Substitutions in a minibinder designed against a Candidatus Peregrinibacteria kinase inhibitor

The target was a protein annotated as a kinase inhibitor from Candidatus Peregrinibacteria, or possibly one domain of it. The site consisted mostly of loops, with a few strand residues, and mixed nonpolar, polar and charged side chains.

Target sequence: MFTLESPVFANEAAIPSEFTCDGEGKSPPFTIRDVPFGTQSLALVMDDLDAPSGHFVHWVMWDLRPDLTEIPVGSAPTGAMQGTTSMKSVGYVPPCPPHGSDPHRYAFSLYAINGGISLSFEATRAMLEQQMKGKVIAIAKLTGTYERNGEE

Starting binder sequence: NEEEDEEDFEEFFEELEELRKEKGLPPLTKSEKAALRRAFMKSMKSVGMSKEEYAEFILEMPDFPF

Predicted structure:
């Protein structure tokens, strides 16, 4: 089964604070298994499902090699492109939910793509979705949570 | 350079806090400022918004903090 996991948090479990605004804020590591035959590239999108807008884009990547088995801490894999987040910045934006709110769910969606993606490095999640239209053959999902209690 | 970037961030942050105060919003926390610093540094290199434009963008963002 096409699978996205992290060695540092289980599905539906808390994201360690070191990968959030309460720590260094580097991107967490991932393990990828069973990429479908015929995949030409992978794409990864991270969303806050509990943002007031209904989705806040924390991370956009594409042109990941189909033979990848890992995504390292704190960097994109070699050759990967990174896009523009909802903060109008390129690359991983760490979770930083309001103090005292209910936990936010951060969904990581890994797409297996069997067609060409032609985007600039400034591309948004919406532009990536338009390029992926009709080309996605599988999706692997992982969800982490984070909450901030008290005053800093 | 790194010093120039930090000066730019502090000017942005001061403007943002002034705008928030005018709207009756509370001061940002240390962690929120740190998250903004990281995003600001990346945004200035990639998106080409002015400091003033970015402050207004953050002020009007319903999802901040995130």
């Amino acid at each position: 089964m096409f699978t996205l996991e992290s060695p540092v948090f289980a599905n539906e479990a808390a994201i360690p604070s070191e990968f959030t605004c309460d720590g260094e804020g580097k991107s967490p590591p991932f393990t990828i298994r069973d990429v479908p035959f015929g995949t030409q590239s992978l794409a990864l999108v991270m969303d806050d499902l509990d943002a007031p807008s209904g989705h806040f884009v924390h991370w956009v990547m594409w042109d990941l090699r189909p033979d990848l088995t890992e995504i390292p801490v704190g960097s994109a894999p070699t050759g990967a492109m990174q896009g523009t987040t909802s903060m109008k910045s390129v690359g991983y934006v760490p979770p930083c939910p309001p103090h005292g709110s209910d936990p936010h769910r951060y969904a990581f969606s890994l797409y297996a793509i069997n067609g060409g993606i032609s985007l600039s490095f400034e591309a948004t999640r919406a532009m990536l979705e338009q390029q992926m239209k009709g080309k996605v053959i599988a999706i692997a999902k992982l969800t982490g949570t984070y909450e901030r209690n008290g005053e800093e | 350079n790194e010093e120039e970037d930090e000066e730019d961030f502090e000017e942005f942050f001061e403007e943002l806090e002034e705008l928030r105060k005018e709207k009756g919003l509370p001061p940002l926390t240390k962690s929120e400022k740190a998250a903004l610093r990281r995003a600001f540094m990346k945004s200035m290199k990639s998106v080409g918004m002015s400091k003033e434009e970015y402050a207004e963008f953050i002020l009007e963002m319903p999802d901040f903090p995130f």

All structures and binding effects described here came from computation rather than measurement. Each mutant was made from and compared with the baseline, the best design up to that point. The 66-residue starting binder, the first baseline, could not be placed on the target with confidence.

(1) For mutant S31T+Y54F+I58W+P62V, predicted target affinity was lower than for the baseline. The substitutions added a methyl group in helix 2, removed a hydroxyl and added an indole in helix 3, and replaced a proline in the C-terminal loop. Neither binder had a reliable pose, so contacts could not explain the decline.

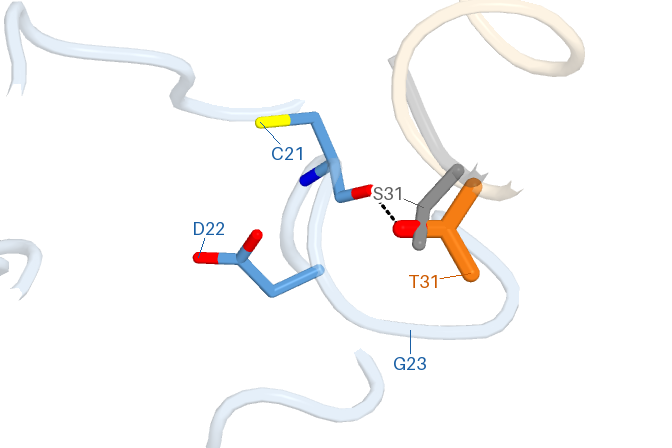
Binder S31T near target C21, D22 and G23, with the old binder laid onto the new pose (old side chain gray, new side chain orange, target residues blue). Throughout, dashed lines are the polar contacts of just the one model drawn; the text counts only contacts that most of the models share.

(2) Within the binder, the E32K+R38Q+S46I+F57L change decreased predicted affinity. Helix 2 had one charge reversed, another removed and a serine made hydrophobic, while helix 3 lost an aromatic ring. The binding mode remained uncertain.

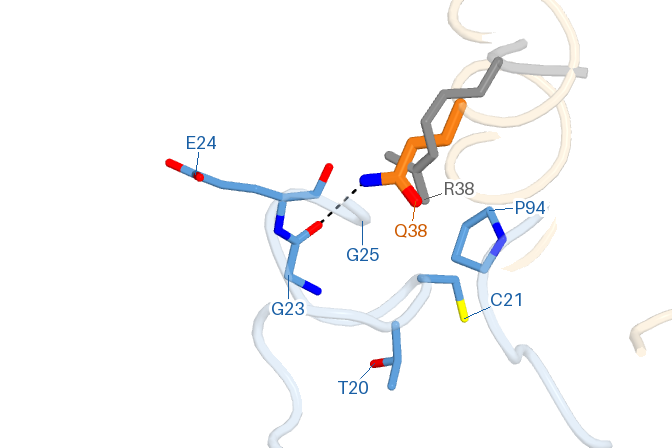
Binder R38Q near target C21, E24, G25 and P94.

(3) The T29R+I58W+D63Y+P65Y substitutions reduced modelled affinity. They put a positive charge in the loop before helix 2 and three large aromatics toward the C terminus, one replacing an acid. No dependable interface emerged.

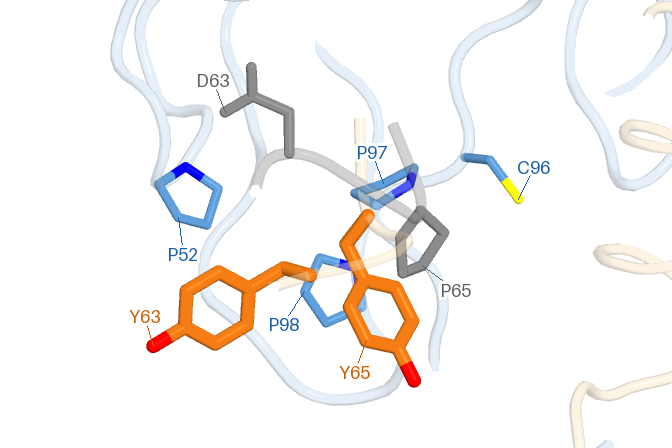
Binder D63Y+P65Y near target P52, C96, P97 and P98, with the old binder laid onto the new pose.

(4) Mutant E32Q+F66V had lower computed affinity than the baseline. It neutralized an acid in helix 2 and shrank the terminal aromatic residue to a small branched one. Without a settled pose, the cause was unclear.

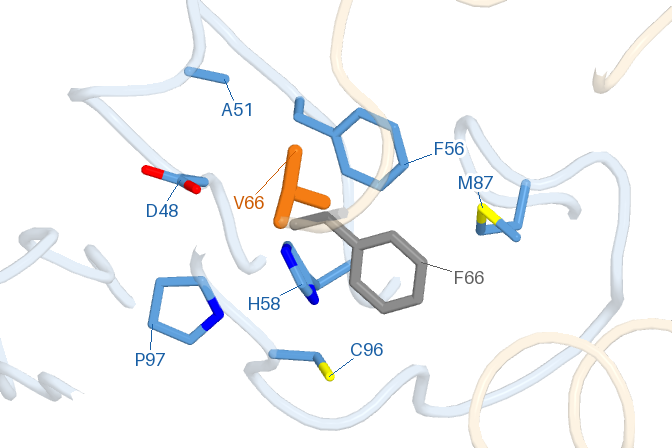
Binder F66V near target F56, H58, M87 and C96.

(5) The V47K+P62Q change left predicted affinity about the same and was not kept. Both the end of helix 2 and the C-terminal loop became more polar, but the binder's placement stayed unresolved.

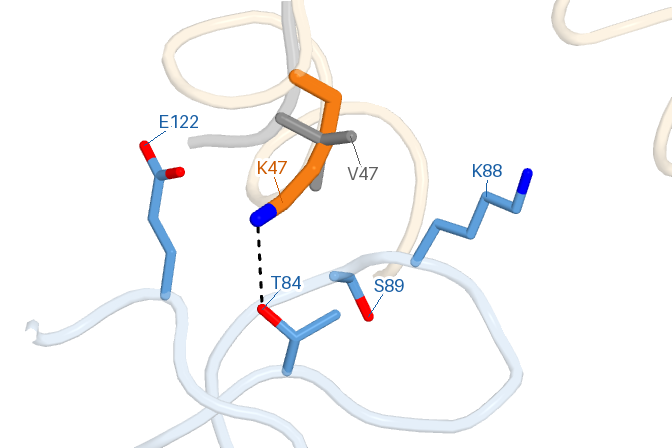
Binder V47K near target T84, K88, S89 and E122.

(6) The R38Q+I58Y substitutions were predicted to reduce affinity. Helix 2 lost a positive charge, as in mutant 2, and helix 3 exchanged an aliphatic side chain for a phenol. There were no trustworthy contacts to compare.

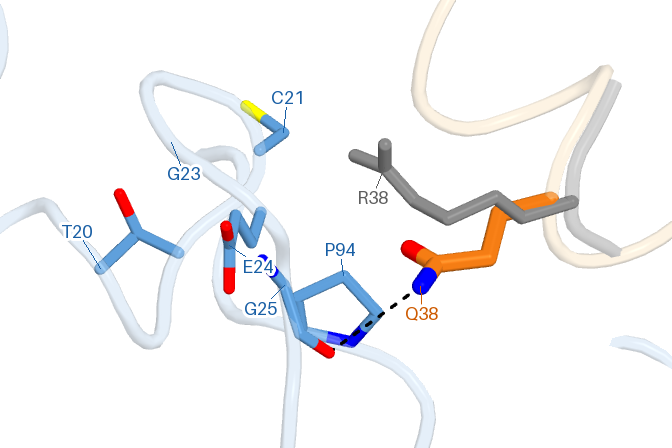
Binder R38Q beside target C21, G23, E24 and G25.

(7) For V47Q+F66Q, modelled affinity was below the baseline. Two hydrophobic side chains became amides. The loss of nonpolar surface may have mattered, although the pose was too uncertain to show this.

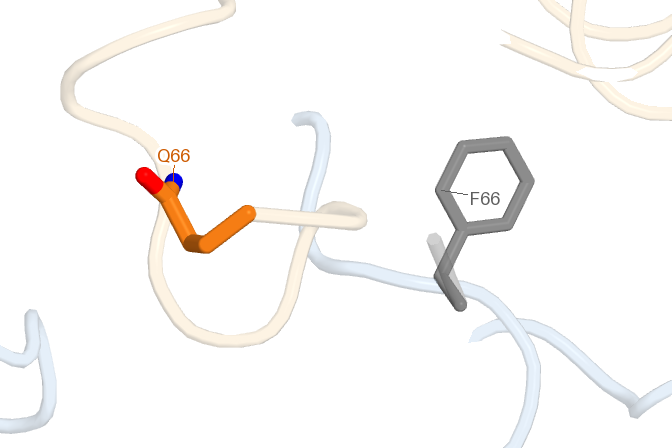
Binder F66Q, with the old binder laid onto the new pose and no target residue close enough to draw.

(8) The R38W+I58Y change decreased the binder's computed affinity. It differed from mutant 6 only in having tryptophan rather than glutamine at position 38. Neither gave a reliable pose, and the shared I58Y could not be separated from the loss of arginine.

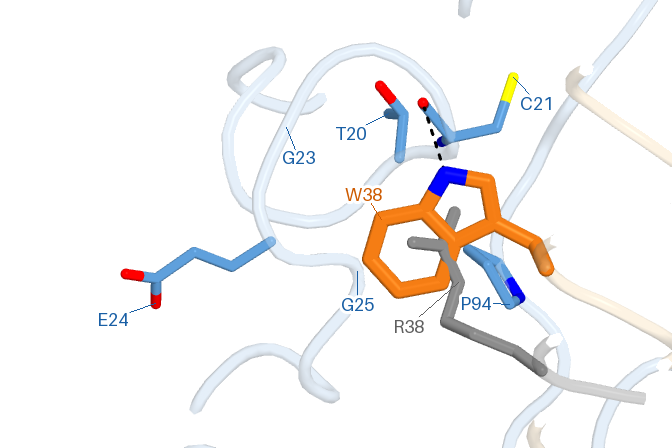
Binder R38W near target C21, E24, G25 and P94.

(9) The D63L+F66I substitutions reduced predicted affinity. Aliphatic side chains replaced an acid and an aromatic ring in the C-terminal loop, without producing a defined interface.

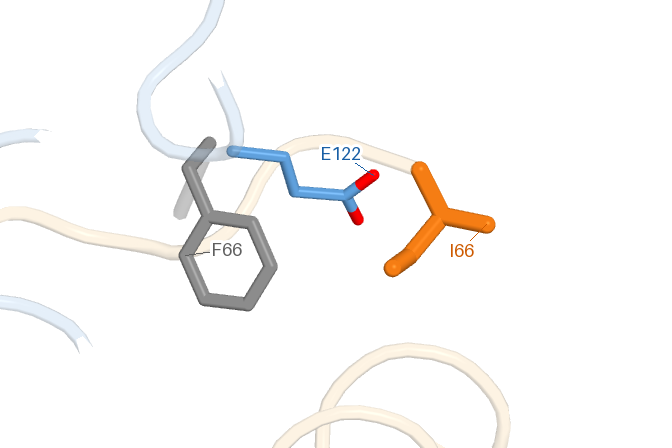
Binder F66I near target E122, with the old binder laid onto the new pose.

(10) Mutant P62A+F66L was expected to bind more weakly than the baseline. The same loop lost a proline's backbone constraint and its terminal ring. Its position on the target remained in doubt.

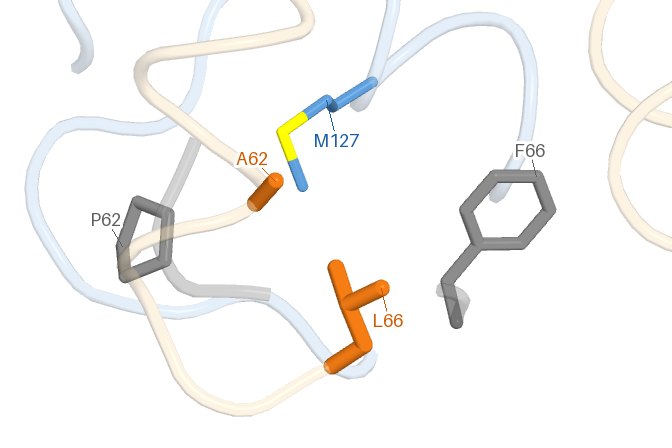
Binder P62A+F66L and target M127, with the old binder laid onto the new pose.

(11) Within the binder, L36N+S43T+I58M+F66M decreased modelled affinity. Helix 2 received a threonine and an asparagine, both relatively poor helix formers, and flexible methionines entered helix 3 and the terminus. A less stable helix was one possible cause, but no reliable contacts were available.

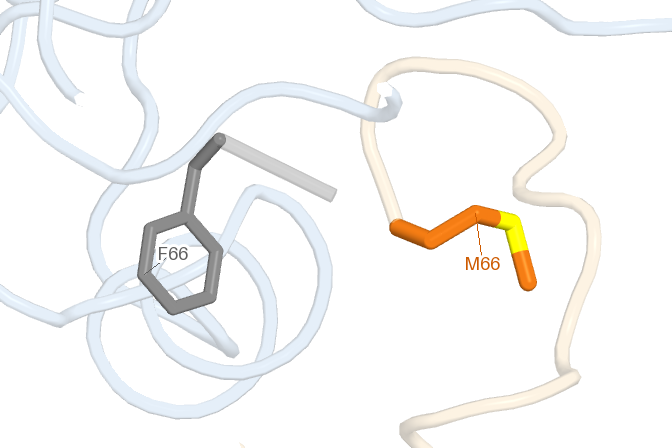
Binder F66M, with the old binder laid onto the new pose and no target residue within drawing range.

(12) The S31V+A35F+F57L+F66L substitutions reduced computed affinity. Helix 2 gained hydrophobic bulk and two phenylalanines elsewhere became leucines. The pose was again uncertain, and the starting design remained the baseline.

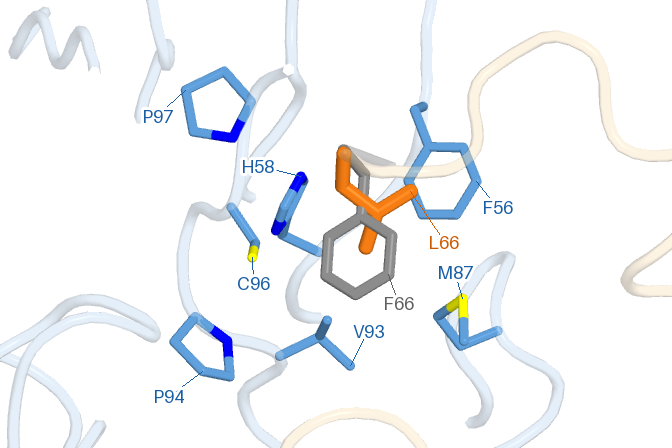
Binder F66L near target F56, H58, M87, V93 and C96.

(13) For mutant T29D+K42N, predicted affinity was far higher than for the baseline. The binder now adopted a defined pose. Its D29, in the loop before helix 2, formed a hydrogen bond to target H99 and a salt bridge with target R148, despite the nearby like charge of target E152. Binder N42, in helix 2, only grazed target S89 and V90. The new carboxylate offered a plausible explanation, but removing the long, charged lysine may also have helped. Both substitutions were carried forward.

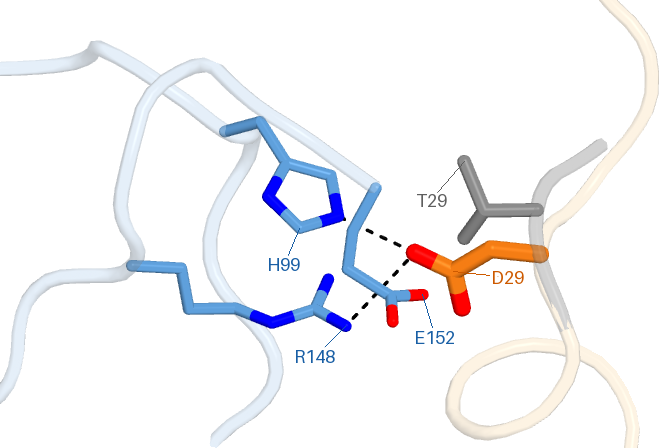
Binder T29D near target H99, R148 and E152.

(14) The D29T+M61L change greatly decreased predicted affinity. Neutral T29 lost the hydrogen bond and salt bridge, keeping only marginal contact with target H99, R148 and E152. In the C-terminal loop, M61 had lain against target F56 and M87, whereas the shorter leucine reached only F56. Binder S31 exchanged its hydrogen bond to the target C21 backbone for one to R148, and binder N42 gained one to the target V90 backbone. These gains apparently did not offset the losses.

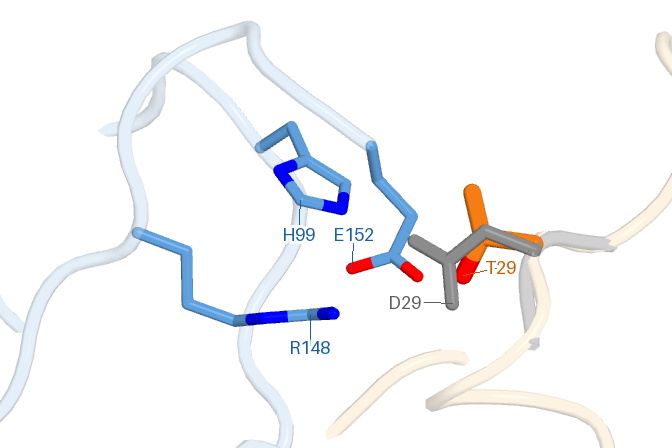
Binder D29T near target H99, R148 and E152.

(15) The E32W+F57Q+I58M+D63H substitutions sharply reduced modelled affinity, and the pose became unreliable. In the baseline, binder E32 had rested against target C96 and formed a salt bridge with R148. Binder F57 and I58 had covered target M87, with F57 also meeting K88. Binder D63 had nestled against target A51, P52, S53 and F56, hydrogen bonding to both the backbone and side chain of S53. With three regions disturbed at once, no single cause could be assigned.

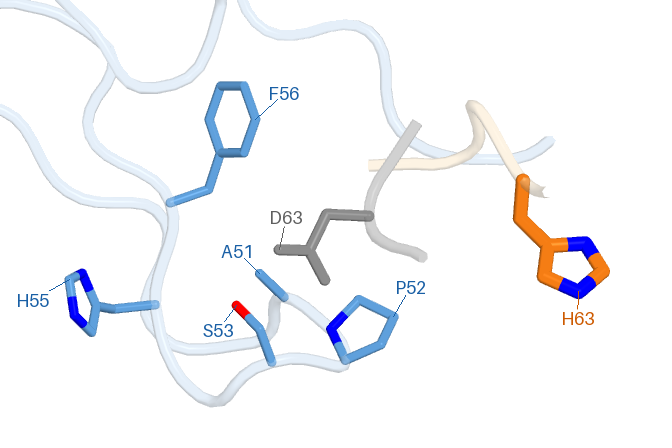
Binder D63H near target A51, P52, S53 and F56, with the mutant laid onto the earlier design's pose.

(16) Mutant D29T+Y54L had far lower computed affinity than the baseline and could not be placed reliably. It removed the carboxylate that engaged target H99 and R148, along with the helix 3 tyrosine that hydrogen bonded to the target M87 backbone. A second large loss involving D29T suggested that the acid mattered, although neither mutant isolated it.

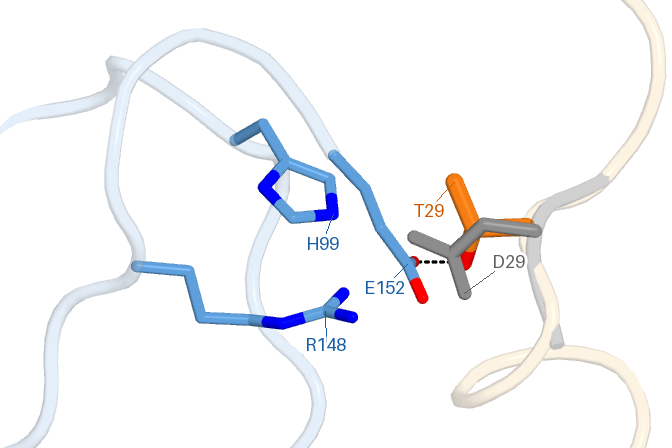
Binder D29T beside target H99, R148 and E152.

(17) Within the binder, S31A+N42H+I58F+D63P greatly decreased predicted affinity and left no well-defined pose. Alanine lacked the hydroxyl of S31, a residue that had hydrogen bonded to target D22 and the C21 backbone. Proline could not reproduce the bonds from D63 to target S53 and may have distorted the loop. Rings also replaced N42, at the edge of target S89 and V90, and I58, against target M87.

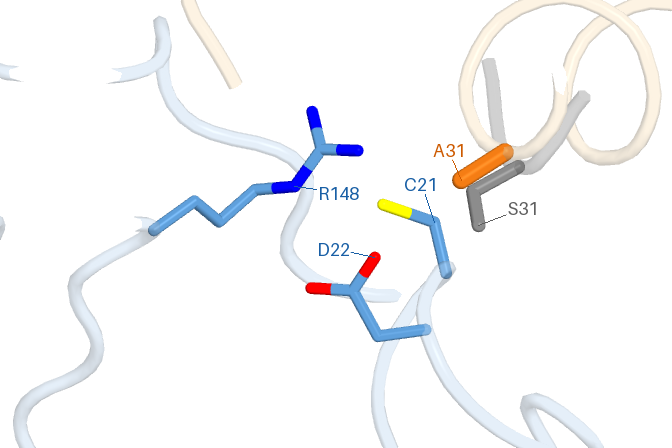
Binder S31A near target C21, D22 and R148.

(18) The D8L+E32Y+A34R+S46T substitutions enhanced predicted affinity. In helix 2, Y32 stayed against target C96 but gave up the salt bridge and packing with R148. The long R34 side chain hydrogen bonded to the target C21 backbone, whereas alanine had made no steady contact. T46, a methyl group larger than serine, turned a glancing contact with target V90 into packing. Position 8, in helix 1, had no persistent target contact before or after. Elsewhere, binder N42 and S43 gained hydrogen bonds to the backbones of target V90 and K88, respectively, while binder S43, I58 and D63 lost packing against target S89, M87 and A51. The added hydrogen bonds may have outweighed these losses. All four substitutions entered the baseline, their individual contributions unresolved.

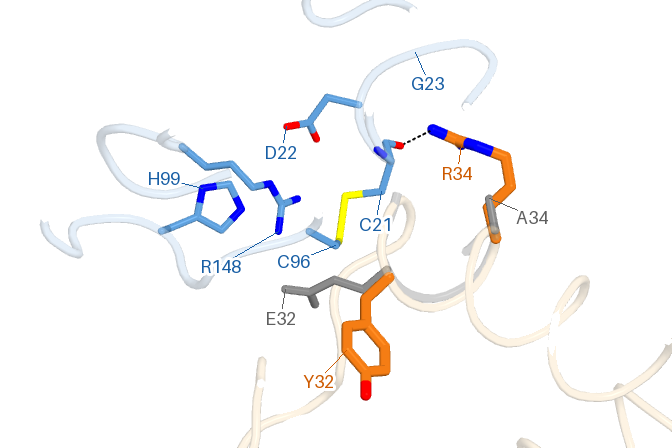
Binder E32Y+A34R near target C21, D22, C96, H99 and R148.

(19) For mutant S31G+V47F, modelled affinity was higher than for the baseline. At the end of helix 2, V47 had only brushed the target, whereas the larger F47 packed against target T84, V90, F121 and E122. G31 lost the serine's hydrogen bonds to target C21 and D22 and made only slight contacts. Binder I58 regained its contact with target M87, binder D63 gained packing on target P52, and binder P65 shifted from target F56 to P98. Burial of the new ring plausibly outweighed the lost bonds, although glycine may also have let the binder settle differently. Both substitutions were kept.

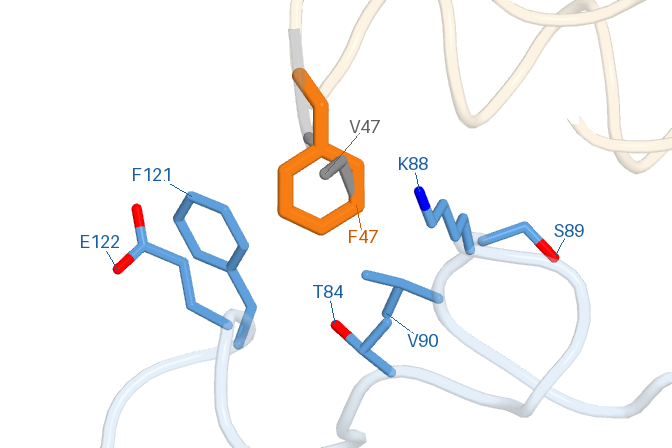
Binder V47F near target T84, V90, F121 and E122.

Mutant 19 was the best design overall. It carried D8L+T29D+S31G+E32Y+A34R+K42N+S46T+V47F, had a confidently modelled interface and was predicted to bind far better than the starting design.

Final binder sequence: NEEEDEELFEEFFEELEELRKEKGLPPLDKGYKRALRRAFMNSMKTFGMSKEEYAEFILEMPDFPF

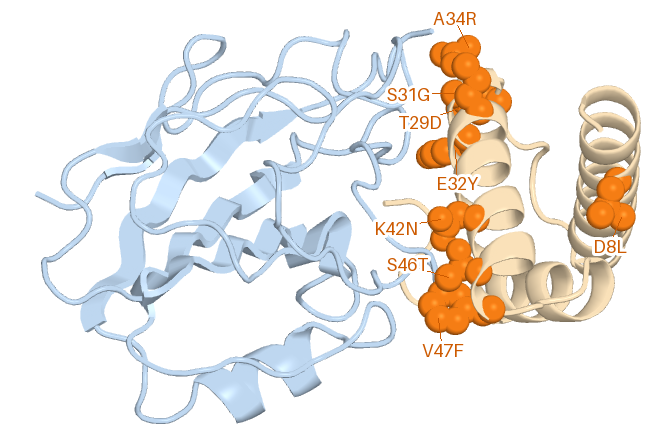
The whole final complex, with the target pale blue, the binder pale orange and side chains that differ from the start as orange spheres.

The predictions favored hydrophobic packing around target M87, F56 and V90, flanked by polar anchors. Binder A39, F57, I58, M61 and F66 surrounded target M87, and binder Y54 hydrogen bonded to its backbone. The aromatic F66 also met target F56, H58, V93 and C96, while its backbone bonded to H58, Y106 and C96. Aromatics at binder positions 47 and 32 suited the target's V90/F121 patch and C96, with Y32 also bonding to the target P97 backbone. The favored anchors were aspartate at binder position 29 for target H99 and R148, and aspartate at 63 for target S53. Target loop backbones were engaged by long donors (binder R34 to C21, and R38 to E24 and G25) and by short polar residues (binder N42 to V90, and S43 to K88).

The predictions disfavored every mutant that replaced binder D29, R38, Y54, F57, I58, M61, D63 or F66. Removing the anchoring acids, shrinking the aromatics or enlarging I58 therefore appeared best avoided. These remained inferences, because no substitution was tested alone and many were made before the binder had a reliable pose.